Antibody recognition of a biotin attachment protein

The site on this biotin attachment protein from Comamonadaceae posed a mixed chemical problem. Its loops and strands set charged side chains among amides and nonpolar groups, so an antibody had to cover the surface without burying a charge or hydrogen-bonding group unpartnered. All structures and binding outcomes here were computed predictions, not experimental measurements.

The target sequence, possibly a single domain of the protein, was: MNITLPDAAWEGVEASVEALVDRWLVQEGDTVRQCQPLATVVLVKASQDIEAPMNGRVTHILVTAGHTFHRGQPIATLERLP

The starting antibody Fv was: VH: QVQLQESGPGLVKPSETLSLTCTVSGGSINERYVNWGWIRQPPGKGLEWIGSIGQGGYTDYNPSLKSRVTISVDTSKNQFSLKMNSMTAADTAVYYCAREKYEPTRRPGSNAPSYIDYWGQGTLVTVSS VL: QSALTQPPSVSGAPGQRVAISCTGSSAYIRPGNSVHWYQQLPRTAPKLLIYGNDKRPSGVPDRFSGSQSGTSASLVITGLQPEDEADYFCQSEDRSTLDIVFGTGTKVTVL

A model of the two together, with the target as the first chain:
């Protein structure tokens, strides 16, 4: 499953604007619970958490802290636990 | 305060399906950082986790029971339910519904521990021919 | 074999101290992991007694305390009282699946 900043967060934001990953609150291989914060991101000077949509394991971090990403761009991958 | 109440039949015939419902009062079934679980206890024995359901309907099941268990939620009634197929005498137990709370961690490499802060009263289910 | 092992029973006189162990592999009990404890009075539902290794919910007396070290956790009851006669269960989760696991249970008898 791809992890994104949900579309609702981008409402009213111009299409060319990017969000910044401020920091990761998890690392690859971590087991996470639904609603657990994964990363703090900044969009238009507003900080918010991106949360796990389900229980799972963080498989890949695709956008590291200090880098930006577009609307709809995956920043990590999560897989369902066995 | 949150309260949980099991309801359903106390007697089930072998090979039939158990169906139980848990009614949540004093709180919302959609509460954040909470899963809703089912646990059973055979008479005079220990506790066995059956499975849990989280927000968005994501389920997690005990591997030994997974093939015959379904947990679902009805948000309009503030309820969640257990169905267990192919009941046998070994399934005779008190069945509890539970609220599983967890505190999110904000540190890489840490787990978010989960514990049960509210239990239902329990309902005895006897499997008898 | 159960993932979390407890002694089947312990006993003590009123006012004394009893301890209940909960042992498991590092998949279930390790540093950075939490162990929780439940009290089950006769013919009642379990009730949360200790969470996060050592935290007491509101309403739980301070004579109940918990700790965790290595692959073991401990529940200690000091000043044992007749109403403490119950079954006690530890609980953790599988590190890789987050599946909930319970200990085998300990009956506390007050002499």
């Amino acid at each position: 499953m791809n992890i994104t900043l949900p579309d609702a967060a981008w409402e009213g934001v111009e299409a060319s604007v990017e969000a910044l990953v401020d920091r990761w609150l998890v690392q690859e291989g971590d087991t996470v619970r639904q609603c657990q914060p994964l990363a703090t991101v900044v969009l238009v000077k507003a900080s918010q958490d991106i949360e796990a949509p389900m229980n799972g394991r963080v498989t890949h971090i695709l956008v590291t802290a200090g880098h930006t990403f577009h609307r709809g761009q995956p920043i990590a991958t999560l897989e369902r636990l066995p | 305060q949150v309260q949980l109440q099991e309801s359903g039949p106390g007697l089930v015939k072998p090979s039939e399906t158990l169906s139980l419902t848990c009614t949540v009062s004093g709180g919302s079934i959609n509460e954040r950082y909470v899963n809703w679980g089912w646990i059973r206890q055979p008479p005079g024995k220990g506790l066995e986790w059956i499975g849990s359901i989280g927000q968005g309907g994501y389920t997690d099941y005990n591997p030994s029971l997974k093939s015959r268990v379904t947990i679902s939620v009805d948000t309009s009634k503030n309820q969640f339910s257990l169905k267990m197929n192919s009941m046998t005498a070994a399934d005779t137990a008190v069945y509890y519904c539970a609220r599983e709370k967890y505190e999110p961690t904000r540190r890489p490499g840490s787990n978010a521990p989960s514990y049960i802060d509210y239990w239902g009263q329990g309902t005895l289910v006897t499997v008898s021919s | 074999q159960s993932a979390l092992t407890q002694p089947p029973s312990v006993s003590g006189a009123p006012g004394q101290r009893v301890a209940i162990s909960c042992t498991g592999s590092s998949a279930y009990i390790r540093p950075g992991n939490s162990v929780h404890w439940y009290q089950q009075l006769p013919r009642t539902a379990p009730k949360l007694l200790i969470y996060g290794n050592d935290k007491r919910p509101s309403g739980v007396p301070d004579r109940f305390s918990g700790s965790q070290s290595g692959t073991s956790a401990s529940l200690v009851i000091t000043g044992l009282q007749p109403e403490d006669e119950a079954d006690y269960f530890c609980q953790s989760e599988d590190r890789s699946t987050l599946d909930i696991v319970f200990g085998t249970g300990t009956k506390v008898t007050v002499l």

Numbering runs sequentially along each chain. Antibody residues are marked HC (heavy chain) or LC (light chain), and unmarked residues belong to the target.

At the start, HC Arg32 formed a salt bridge with Glu51, HC Arg106 with Asp49, and LC Glu93 with Arg33. HC Tyr33 lay against Cys35, HC Tyr58 against Met54 and Arg80, and HC Tyr102 against Arg33 and Gln34.

The first mutant had phenylalanine in place of HC Tyr33, tyrosine in place of HC Arg106 and isoleucine in place of HC Pro108. It was much less likely to bind, by the model, which found no reliable placement for it. Tyrosine could not reproduce the salt bridge to Asp49, and isoleucine removed the ring that had rested on Leu25, Val26 and Gln27. The starting design was kept.

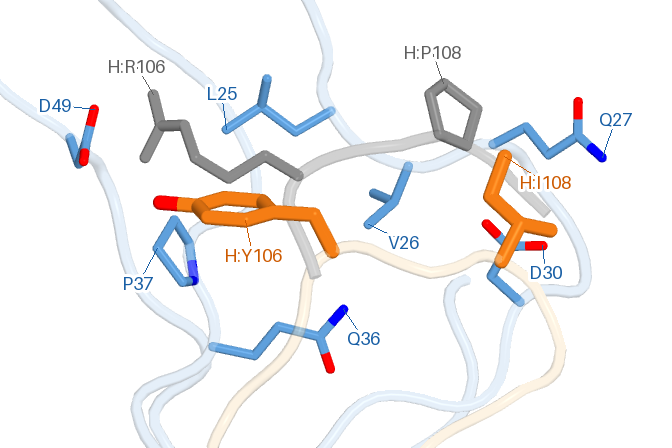
Tyrosine in place of HC Arg106 and isoleucine in place of HC Pro108, with old side chains gray, new ones orange, and target residues including Leu25 and Asp49 blue. In every panel, a dashed line is a polar contact in that particular model; some don't hold up in repeat predictions, and the text doesn't count them.

Leucine in place of HC Gln55, leucine in place of HC Asn111 and glycine in place of HC Tyr115 were tried together. Predicted binding was improved. HC Asn111 had only grazed Thr31, whereas leucine packed against Arg33, Cys35 and Gln36, plausibly covering their nonpolar portions. HC Leu55 kept the hydrogen bond to Gln34, which used the backbone, and HC position 115 made no lasting contact either way. Elsewhere HC Tyr58 reached Met1 and Pro53, and HC Thr59 gained a backbone hydrogen bond to Arg80, although HC Arg106 lost its salt bridge. All three mutations were carried forward.

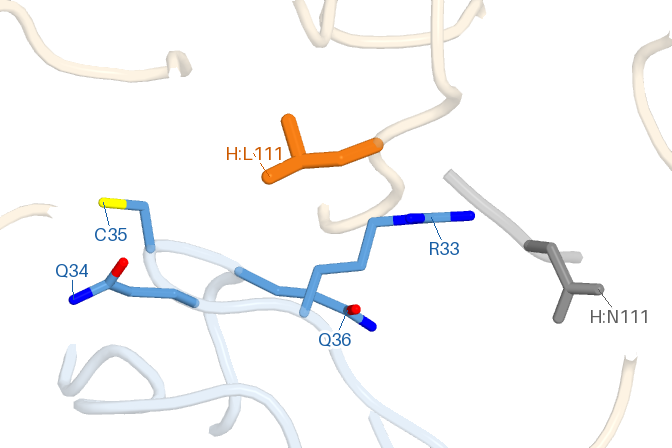
Leucine in place of HC Asn111 beside Arg33, Cys35 and Gln36, with the old antibody laid onto the new pose.

A mutant with glycine in place of HC Tyr33, alanine in place of HC Gly54 and phenylalanine in place of HC Tyr58 was far inferior by the score to the best design so far. Its position was uncertain. Glycine left no side chain to cover Cys35, alanine added a methyl group near Gln34, and the ring beside Met54 lost its hydroxyl. Their effects could not be separated.

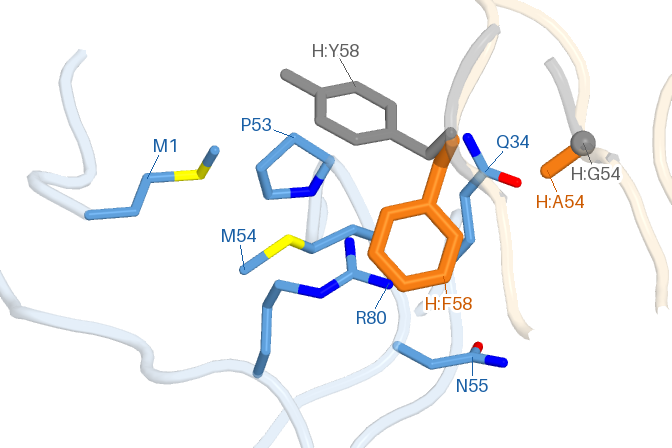
Phenylalanine in place of HC Tyr58 and alanine in place of HC Gly54 near Met54 and Gln34, overlaid on the earlier pose.

Glutamine in place of HC Tyr102, alanine in place of HC Gly109 and arginine in place of HC Pro113 made a much poorer predicted binder, with no dependable arrangement on the target. The tyrosine and proline had both packed on Arg33, so the mutant probably lost cover there while bringing a like charge close. HC Gly109 had formed a backbone hydrogen bond to Gln36.

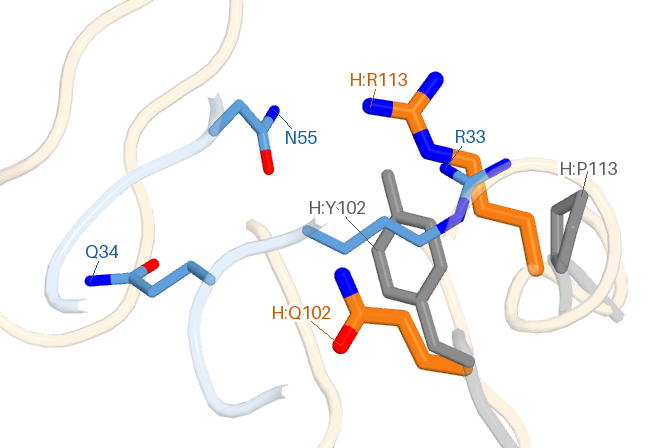
Glutamine in place of HC Tyr102 and arginine in place of HC Pro113 near Arg33, overlaid on the earlier pose.

Asparagine in place of HC Arg32, arginine in place of HC Tyr33 and glutamine in place of HC Gly109 were predicted to weaken binding greatly. The complex could not be modelled with confidence. Short, neutral asparagine could not form the salt bridge to Glu51, and glutamine may have disfavored a loop conformation open to glycine.

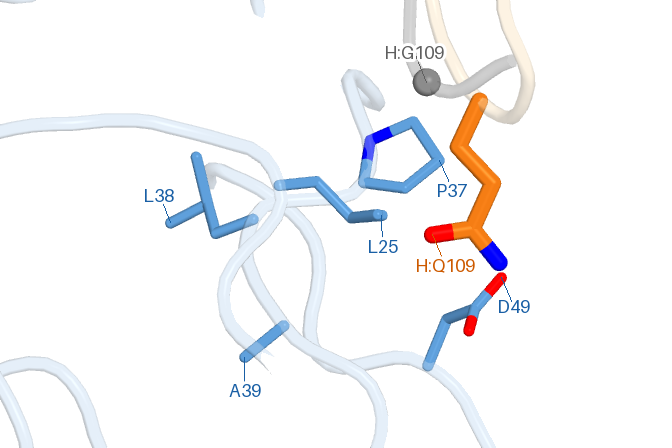
Glutamine in place of HC Gly109 near Leu25 and Pro37, overlaid on the earlier pose.

With phenylalanine in place of HC Tyr33, isoleucine in place of HC Tyr102 and valine in place of LC Thr97, predicted binding was sharply reduced and the binding geometry unresolved. The original residues had touched Cys35, Arg33 and Pro82, respectively. Each mutation removed a hydroxyl, and isoleucine also gave up an aromatic face of the kind that suits arginine.

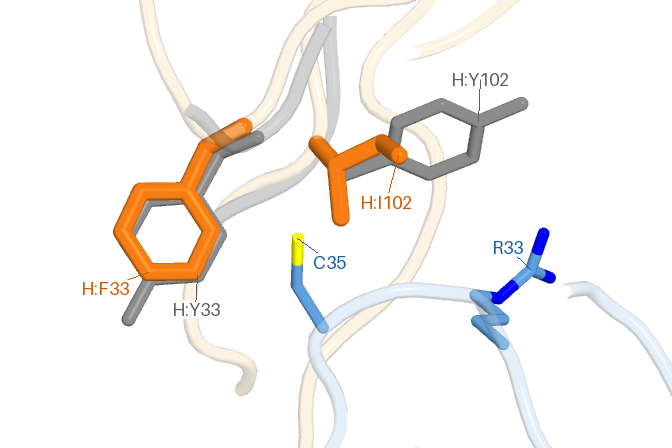
Isoleucine in place of HC Tyr102 and phenylalanine in place of HC Tyr33 near Arg33 and Cys35, overlaid on the earlier pose.

Another mutant carried tyrosine in place of HC Leu111, tyrosine in place of LC Thr97 and valine in place of LC Leu98. It was far less likely to bind, by the model, and had no credible placement. Both leucines had packed on Arg33, with LC Leu98 also touching Thr31, Asn55 and Leu81. The rings may have been too bulky, and valine too short.

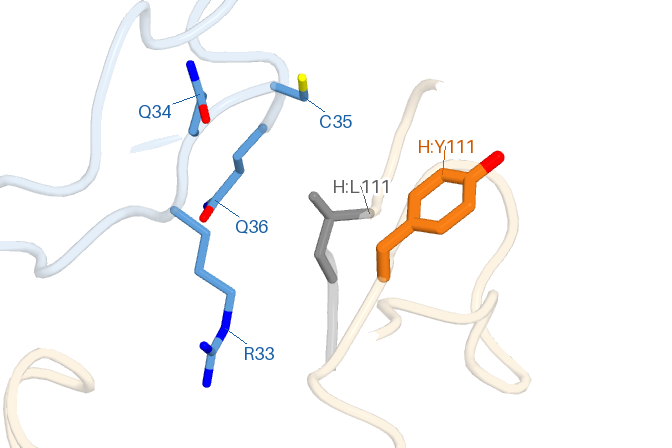
Tyrosine in place of HC Leu111 near Arg33, Cys35 and Gln36, overlaid on the earlier pose.

Valine in place of HC Leu55, tryptophan in place of HC Tyr102 and lysine in place of HC Gly109 gave a far inferior mutant by the score, in a doubtful orientation. Aromatic character beside Arg33 was thus not enough in this combination. Valine's branching or the loss of glycine could also have disturbed the backbone hydrogen bonds to Gln34 and Gln36.

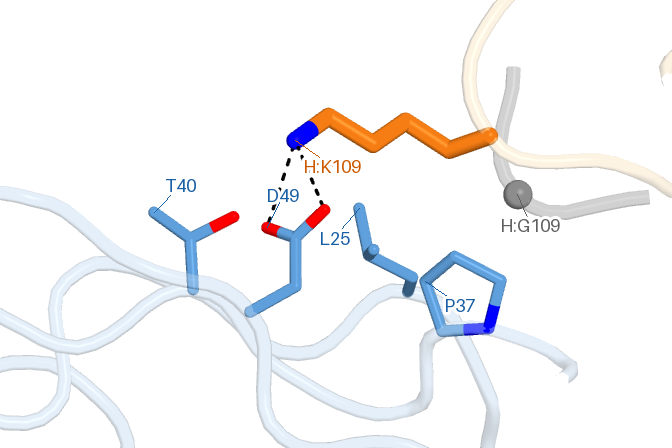
Lysine in place of HC Gly109, with Leu25, Pro37, Thr40 and Asp49.

Arginine in place of HC Pro108, proline in place of HC Ser110 and arginine in place of LC Ser96 produced a better predicted binder. HC Pro108 had by then no stable contact, but arginine packed on Leu25 and formed a salt bridge with Asp49. That pairing plausibly outweighed the nearby like charge of Arg23 and the lost hydrogen bond from HC Gly109 to Gln36. HC Pro110 only brushed Gln36, and LC Arg96 brushed Leu81 and Pro82. This became the best design so far.

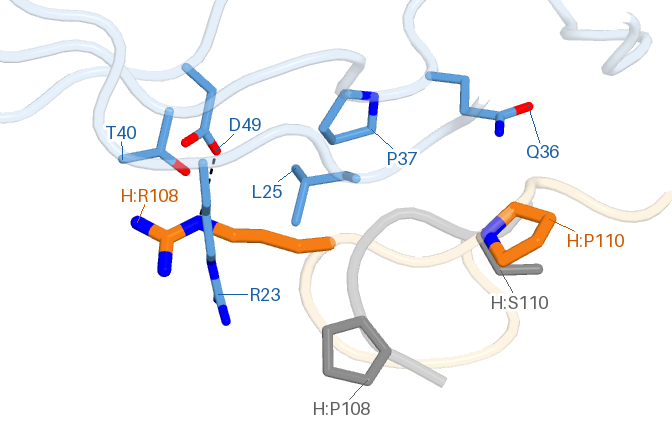
Arginine in place of HC Pro108 and proline in place of HC Ser110, with Arg23, Leu25, Gln36 and Asp49.

Next came lysine in place of HC Arg32, alanine in place of HC Leu111 and methionine in place of HC Ala112. Predicted binding was reduced. Lysine preserved the salt bridge to Glu51. Alanine made backbone hydrogen bonds to Arg33 and Gln36 but no longer packed on Cys35 or Gln36, and methionine found no steady partner. HC Arg108 also lost its packing on Leu25 and Asp49. New bonds from HC Arg106 to Thr40 and Asp49 apparently did not compensate.

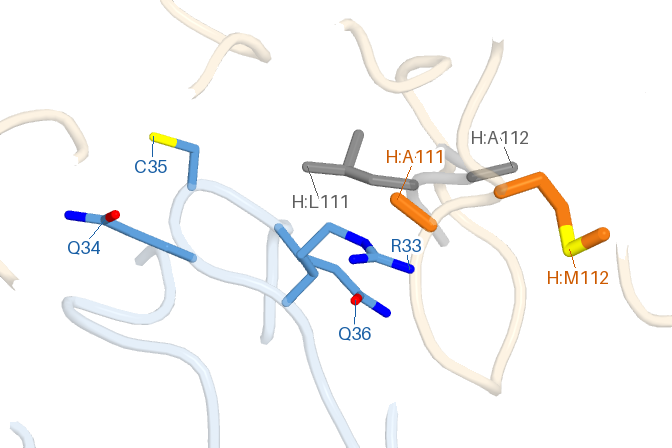
Alanine in place of HC Leu111 and methionine in place of HC Ala112, with Arg33, Cys35 and Gln36.

Phenylalanine in place of each of HC Tyr33, LC Thr97 and LC Leu98 was predicted to weaken binding severely. The antibody adopted a different pose. HC Phe33 met Asp22 instead of Cys35, LC Phe97 lost Pro82, and LC Phe98 left the patch around Arg33 for a backbone hydrogen bond to Lys45. The light-chain rings may not have fitted the original site.

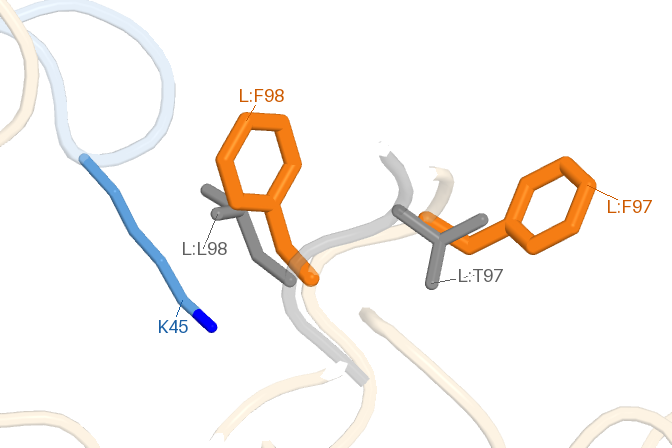
Phenylalanine in place of LC Leu98 and LC Thr97, with Lys45 and the old antibody laid onto the new pose.

Leucine in place of HC Tyr58, tryptophan in place of HC Arg108 and glutamate in place of HC Gly109 yielded a much poorer predicted binder that could not be placed reliably. The ring against Met1, Pro53 and Met54 was gone, as was the charge paired with Asp49. Glutamate may also have been unwelcome near that aspartate.

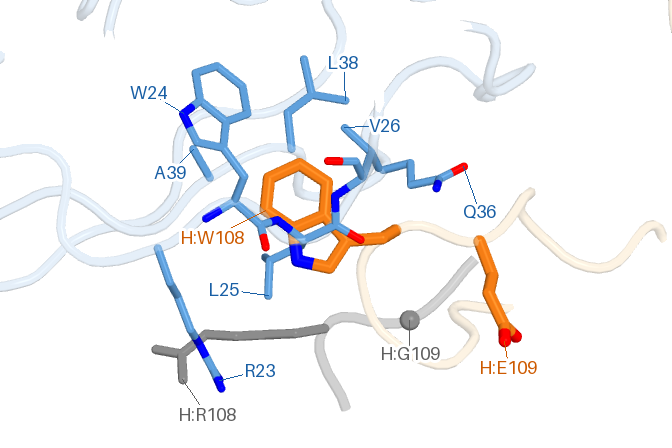
Tryptophan in place of HC Arg108 and glutamate in place of HC Gly109 near Leu25 and Gln36, overlaid on the earlier pose.

A mutant with lysine in place of HC Tyr33, isoleucine in place of HC Val34 and serine in place of HC Gly54 was superior by the score. Where glycine had scarcely reached Gln34, serine formed a hydrogen bond, a likely contribution from a small polar group meeting an amide. Lysine still packed on Cys35, now joined by HC Arg32, while isoleucine made no lasting target contact. HC Tyr58 lost Pro53, and HC Pro113 lost Arg33. These mutations were retained.

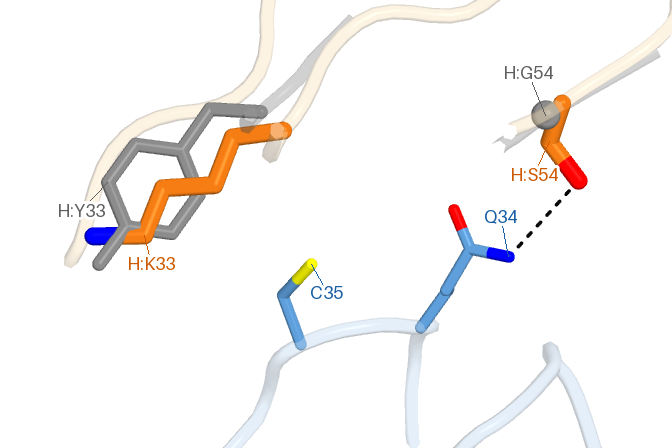
Lysine in place of HC Tyr33 and serine in place of HC Gly54, with Gln34 and Cys35.

Tyrosine in place of HC Ser54, tyrosine in place of HC Arg108 and aspartate in place of HC Leu111 greatly reduced predicted binding and left the pose uncertain. The mutant gave up the serine's bond to Gln34 and the salt bridge to Asp49. Aspartate might have attracted Arg33, but was ill suited to replace leucine's packing.

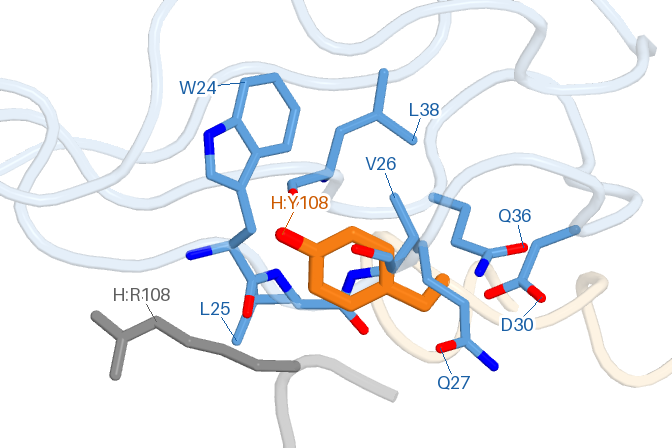
Tyrosine in place of HC Arg108 near Leu25 and Gln36, overlaid on the earlier pose.

With lysine in place of HC Tyr58, serine in place of HC Arg108 and lysine in place of HC Pro110, the antibody was much less likely to bind, by the model. No trustworthy complex emerged. Lysine put a charge where tyrosine had met Met1 and Met54, and serine probably could not span Leu25, Thr40 and Asp49. The lysine near Gln36 evidently did not make up for these changes.

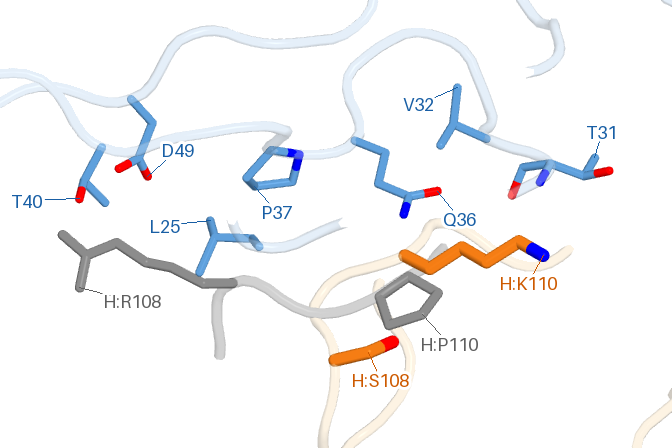
Serine in place of HC Arg108 and lysine in place of HC Pro110 near Leu25, Gln36 and Asp49, overlaid on the earlier pose.

Histidine in place of HC Leu55, histidine in place of HC Leu111 and glutamate in place of LC Leu98 made a far poorer predicted binder of uncertain placement. Three nonpolar side chains around Arg33 and Gln34 became polar. The cost of stripping water from them may have exceeded any attraction between glutamate and Arg33.

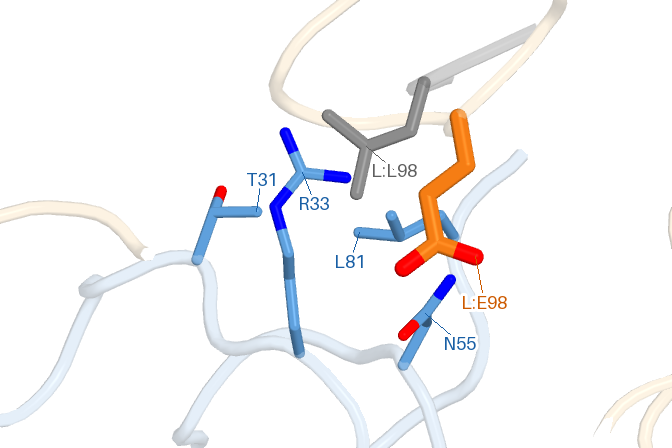
Glutamate in place of LC Leu98 near Thr31, Arg33, Asn55 and Leu81, overlaid on the earlier pose.

The best design overall carried HC Lys33, HC Ile34, HC Ser54, HC Leu55, HC Arg108, HC Pro110, HC Leu111, HC Gly115 and LC Arg96. It was a far better predicted binder than the start, with a confidently modelled interface.

Its sequence was: VH: QVQLQESGPGLVKPSETLSLTCTVSGGSINERKINWGWIRQPPGKGLEWIGSISLGGYTDYNPSLKSRVTISVDTSKNQFSLKMNSMTAADTAVYYCAREKYEPTRRRGPLAPSGIDYWGQGTLVTVSS VL: QSALTQPPSVSGAPGQRVAISCTGSSAYIRPGNSVHWYQQLPRTAPKLLIYGNDKRPSGVPDRFSGSQSGTSASLVITGLQPEDEADYFCQSEDRRTLDIVFGTGTKVTVL

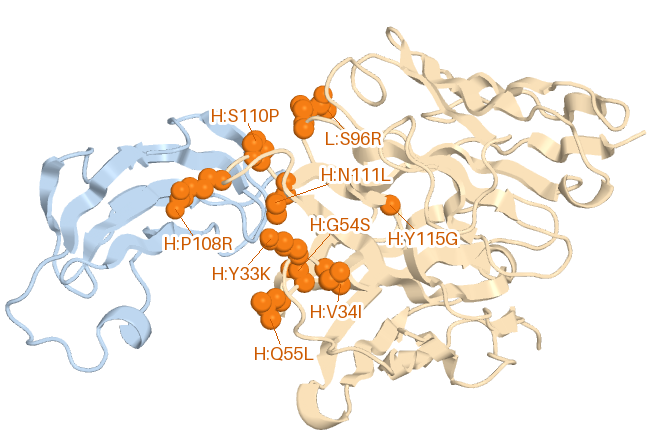
The whole final complex, with the target pale blue, the antibody pale orange, and side chains that differ from the start as orange spheres.

Because mutations were always grouped, individual preferences remained inferences. The predictions favored enclosing Arg33 with HC Tyr102, HC Leu111 and LC Leu98, with LC Glu93 supplying the countercharge. They favored arginine at HC 108 for Asp49, a basic residue at HC 32 for Glu51, and HC Asp60 opposite Arg80. Gln34 was best served by a small hydroxyl side chain at HC 54 and the backbone at HC 55, the methionines by HC Tyr58, and Pro82 by LC Thr97. HC Lys33 covered Cys35, though the contacts did not explain why mutants with arginine or phenylalanine there fared badly. The changes to avoid, by these predictions, were replacing HC Gly109, HC Tyr58 or HC Tyr102, removing the charge facing Asp49, and putting shorter, aromatic or acidic side chains in place of HC Leu111 or LC Leu98.